Recognizing the surface and tail of Cytophaga MoaD with an antibody Fv

This site on the molybdopterin synthase subunit MoaD asks a binder to hold two kinds of surface at once. The folded body offers nonpolar side chains, F6, F70 and I72, among charged neighbors. The C-terminal tail, P73 to G78, offers only prolines, serines and glycines, with few groups to grasp besides hydroxyls and backbone. All structures and outcomes here are computed estimates, not measurements.

Target: MKVHVFAALKDVMPAALELNATDIRTIRELKETLLLTYPDAVTLLNACRFSSEKEILPLEKEITDYENIFVIPPSSGG

Starting design: VH: EVQLQQSGPELVKPGASVKISCKASGYTFTDYFMNWMKQSPEKSLEWIGEIITGIGLVTDNQKFKAKATLTVDKSSSTAYMQLKSLTSEDSAVYYCARHDSFYWGQGTSVTVSS VL: DIVLTQSPASLAVSLGQRATISCRASESLSDGAPVAFQWYQQKPGQPPKVLIYALSNLASGVPARFSGSGSGTDFSLNIHPVEEDDIAMYFCQQTLTETQTFGGGTKLEIK

The prefixes H: and L: mark the binder's heavy and light chains, each numbered sequentially, and unprefixed residues belong to the target. Initially, H:D31 forms a salt bridge with K10, H:F33, H:I52 and H:I55 cover the nonpolar patch, and both chains hydrogen-bond to S75 and S76. Each variant is built on the working design, the best so far, and compared with it.

After H:L57G + H:D100Y + H:S101N + L:T95D, predicted binding is greatly reduced. Glycine removes the side chain lying against K54 and E55, while H:S101 and L:T95, both hydrogen-bonded to the tail, are replaced. No reliable pose emerges, so the cause remains open.

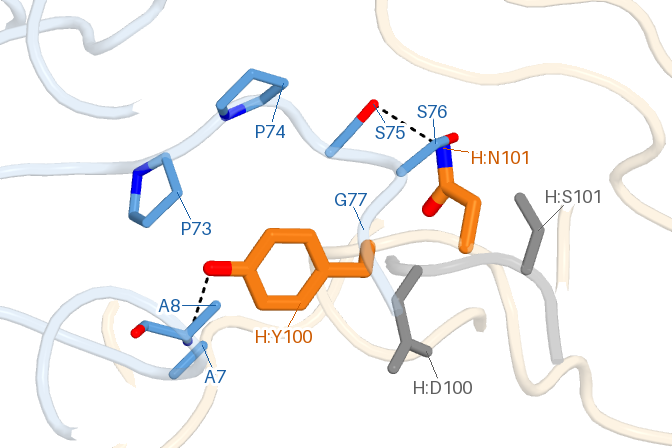
H:D100Y and H:S101N near A7 and P73 to G77, with old side chains gray, new ones orange and target residues blue. Only one of the repeated predictions is pictured each time, with dashes for its possible hydrogen bonds; the description keeps to bonds found in a majority of the models.

Variant H:H99Q + L:E98Q + L:Q100L has far lower predicted affinity than the working design. H:H99 lies against S75 and L:Q100 hydrogen-bonds to it, whereas L:E98 only grazes R49. Disturbing the S75 pocket from both sides may be responsible, but the variant cannot be placed with confidence.

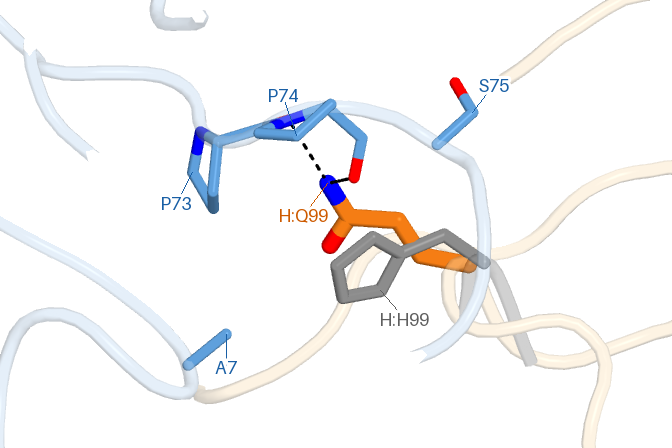
H:H99Q beside A7, P73, P74 and S75.

For this binder, H:F33P + L:P34F is predicted to help binding greatly. Proline gives up most of the heavy-chain phenylalanine's contact with F6, I72 and P73. The new light-chain ring, however, reaches T43, L44, A47 and P74 from a previously idle position, plausibly burying fresh nonpolar surface. H:H99 also gains packing and a hydrogen bond with P73, although L:Q38 loses its bond to S76. The pair enters the working design.

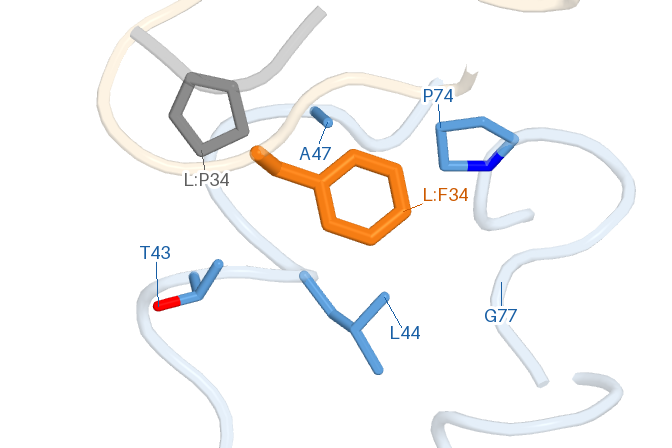
L:P34F among T43, L44, A47, P74 and G77.

Once H:S101F + L:D31L is made, the binder is expected to grip about as tightly as before. Phenylalanine trades a hydrogen bond to S76 for packing on S75, and leucine settles against A47. These gains may be offset elsewhere, since H:E50 loses its bond to S75 and L:F34 leaves L44. Neither substitution is kept.

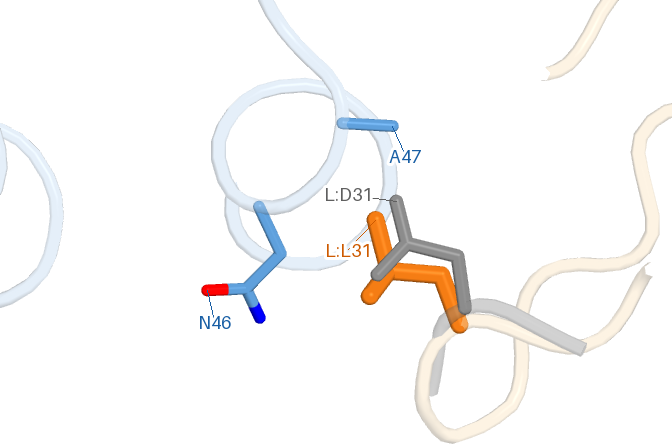
L:D31L beside N46 and A47.

With H:P33F + H:E50T + H:L57G + H:D100L, modelled affinity is sharply diminished. Besides restoring the ring at H:33, the variant removes the carboxylate that pairs with R49 and bonds to S75, and strips the leucine from K54 and E55. Without a dependable pose, these effects cannot be separated.

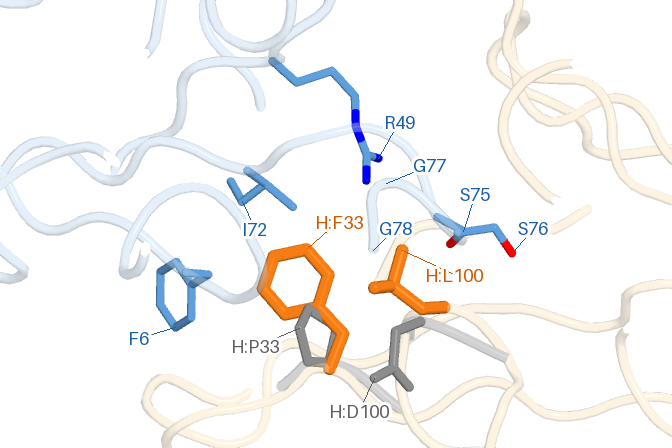
H:P33F and H:D100L, laid onto the earlier pose, near F6, I72 and S75 to G78.

Binding after H:T30D + H:I52K + H:I55V + L:Y53F is predicted to fall steeply. H:I52 rests on F6 and I72, a poor setting for a charged amine, and valine shortens the side chain reaching F70. Either could matter, though no trustworthy structure is available to show it.

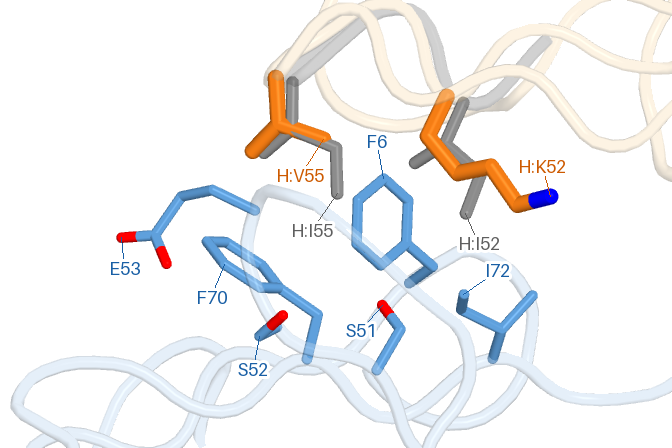
H:I52K and H:I55V near F6, F70 and I72.

For variant H:I52D + H:T59P + H:S101E, computed affinity is much lower, and the pose is again unresolved. The opposite charge now occupies H:52, suggesting that this patch disfavors charge of either sign. Proline may also strain the strand at H:59, and glutamate replaces the serine bonded to S76.

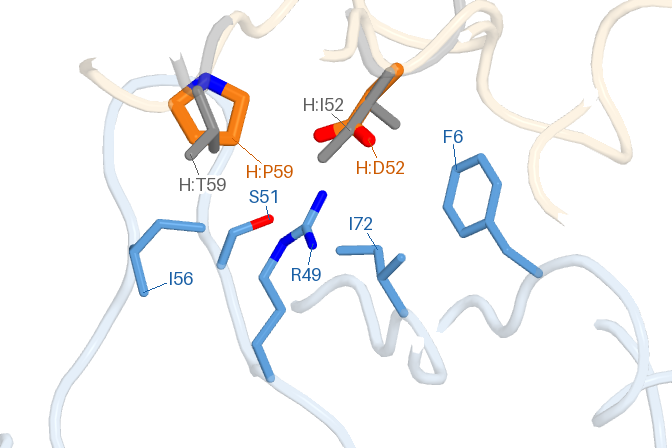
H:I52D and H:T59P near F6, R49, I56 and I72.

The combination H:G54K + L:G32K + L:E98Q helps predicted binding. Only H:K54 makes steady contact, lying against F6, presumably through its methylene groups. H:I55 additionally reaches E53, and H:H99 reaches P74. The light-chain substitutions could act indirectly, so the credit is shared and all are carried forward.

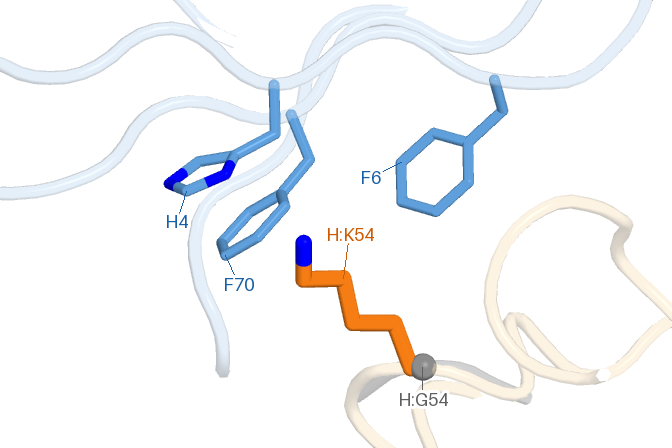
H:G54K beside H4, F6 and F70.

Once H:P33A + H:S101E + L:L96I is made, the expected grip is far looser. Alanine loses proline's contact with F6, and isoleucine loses a marginal one with A47. Glutamate does hydrogen-bond to S75, but H:E50 lets go of that serine and H:H99 releases P74. The new bond seemingly fails to repay this rearrangement.

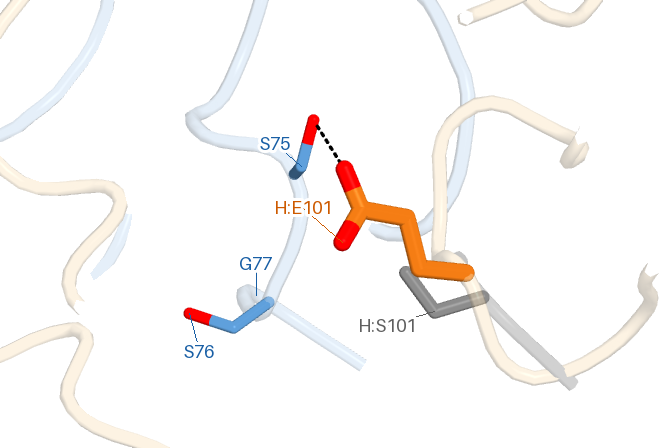
H:S101E beside S75, S76 and G77.

H:K54G + H:L57R leaves modelled affinity greatly diminished. Arginine extends along E53 to I56 and hydrogen-bonds to S51, while glycine abandons F6. The loss supports a role for H:K54, but arginine may carry its own cost, such as the removal of water from its charge. Broader contact alone does not ensure a better prediction.

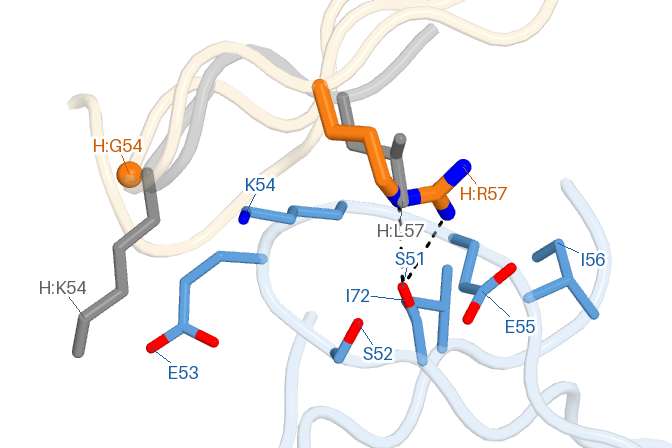
H:L57R and H:K54G near S51 to I56 and I72.

After H:I55Y + L:Y53H, predicted binding is reduced. Tyrosine keeps E53 and F70, adds F6 and bonds to S51, but histidine barely reaches the tail where L:Y53 rested on G78. L:F34 also loses L44, A47 and P74, so a local gain may come at the expense of the light chain's fit.

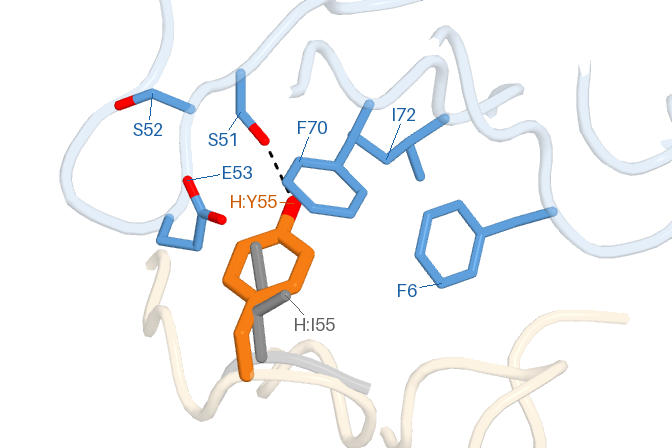
H:I55Y among F6, S51, E53, F70 and I72.

Variant H:I55R + H:L57Y + L:Y53S shows far lower computed affinity. Bulkier, more polar groups replace the aliphatic side chains against F70 and E53 to E55, and serine removes the ring beside G78. Poorer packing is a plausible explanation, although no credible pose confirms it.

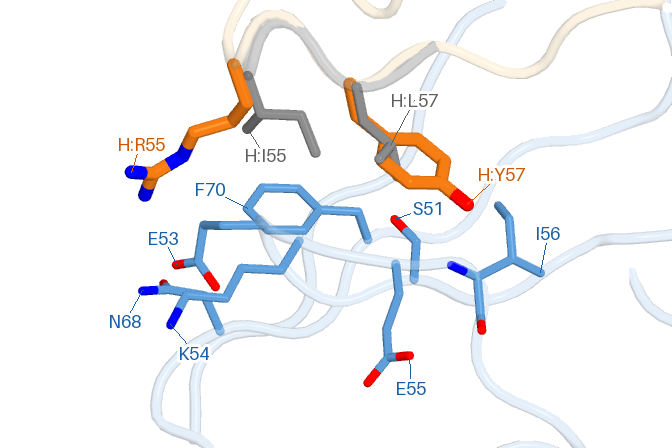
H:I55R and H:L57Y, laid onto the earlier pose, near E53 to I56 and F70.

For this binder, L:D31V + L:L55G + L:T95V + L:Q100L is predicted to help binding. L:V31 packs against N46 and A47, while L:55 stays out of contact. L:V95 and L:L100 exchange hydrogen bonds to S75 for packing. H:N35 and H:E50 also lose their bonds to S75, but H:S101 gains one to its backbone. A snug, less polar enclosure apparently suits this serine, and the whole set is adopted. With L:E98Q and L:Q100L now both accepted, H:H99Q becomes the likeliest cause of their earlier joint setback.

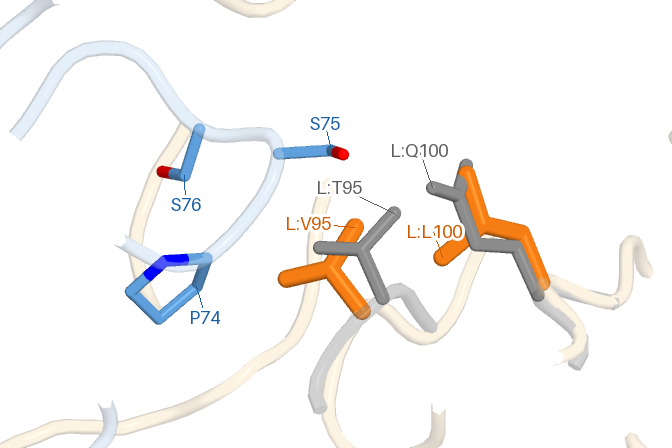
L:T95V and L:Q100L around P74, S75 and S76.

Once H:L57N + H:S101L is made, the binder is expected to grip more loosely. Asparagine exchanges packing on K54 and E55 for hydrogen bonds to the backbone of S52 and E53. Leucine touches S75 but forfeits serine's bond to its backbone, and L:Q38 and L:L100 lose contacts there too. Bulk at H:101 may unsettle this remodelled pocket, although phenylalanine was tolerated in an earlier setting.

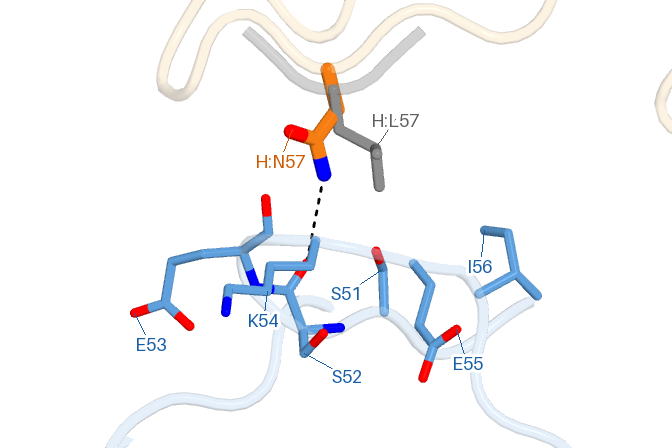
H:L57N beside S51 to I56.

With H:H99L + L:T97D, predicted affinity is severely diminished. Histidine packs against A7 and P73 to S75 and bonds to the backbone of P73 and P74, whereas leucine merely brushes S75. L:T97 has only a glancing contact with R49 to lose, which points to the missing imidazole as the likelier cause.

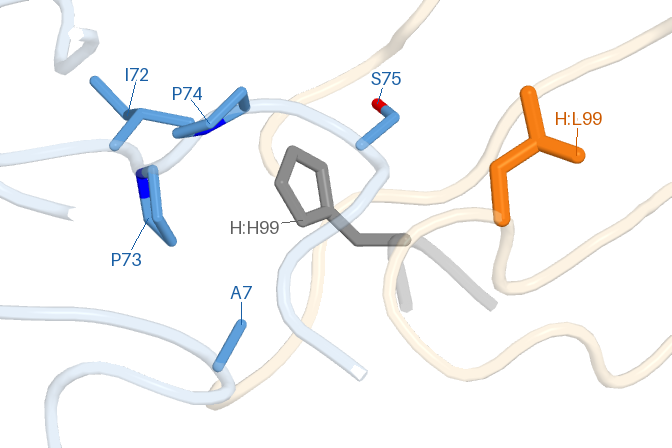
H:H99L among A7 and I72 to S75.

The best design overall combines H:F33P + H:G54K with L:D31V + L:G32K + L:P34F + L:L55G + L:T95V + L:E98Q + L:Q100L. It has a confidently modelled interface and is predicted to bind far better than the starting design.

Final design: VH: EVQLQQSGPELVKPGASVKISCKASGYTFTDYPMNWMKQSPEKSLEWIGEIITKIGLVTDNQKFKAKATLTVDKSSSTAYMQLKSLTSEDSAVYYCARHDSFYWGQGTSVTVSS VL: DIVLTQSPASLAVSLGQRATISCRASESLSVKAFVAFQWYQQKPGQPPKVLIYAGSNLASGVPARFSGSGSGTDFSLNIHPVEEDDIAMYFCQQVLTQTLTFGGGTKLEIK

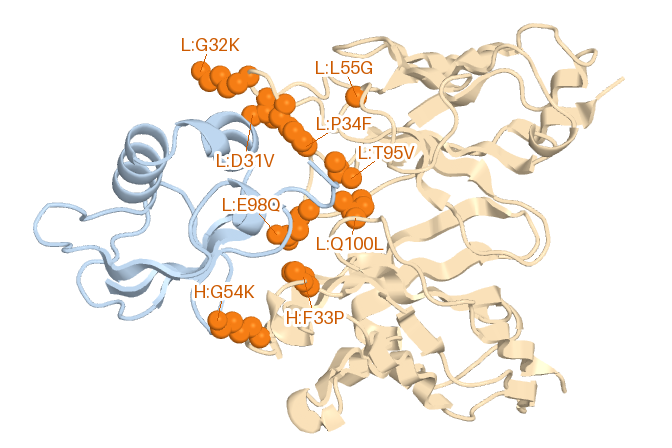
The final complex, with the target pale blue, the binder pale orange and substituted side chains as orange spheres.

The predictions favor nonpolar cover on the folded body: an aromatic ring at L:34 against T43, L44, A47 and P74, valine at L:31, and aliphatic side chains at H:52, H:55 and H:57. H:P33 and H:K54 flank F6, while H:D31 pairs with K10. The tail appears to want histidine at H:99, serine at H:101 and glutamine at L:38 for hydrogen bonding, aliphatic walls at L:95 and L:100, and tyrosine at L:53 over the terminal glycines. Because substitutions come in groups, these preferences remain inferences. The predictions argue against charge at H:52, glutamate at H:101, replacing H:H99 or H:L57, and adding hydrogen bonds at the expense of established packing.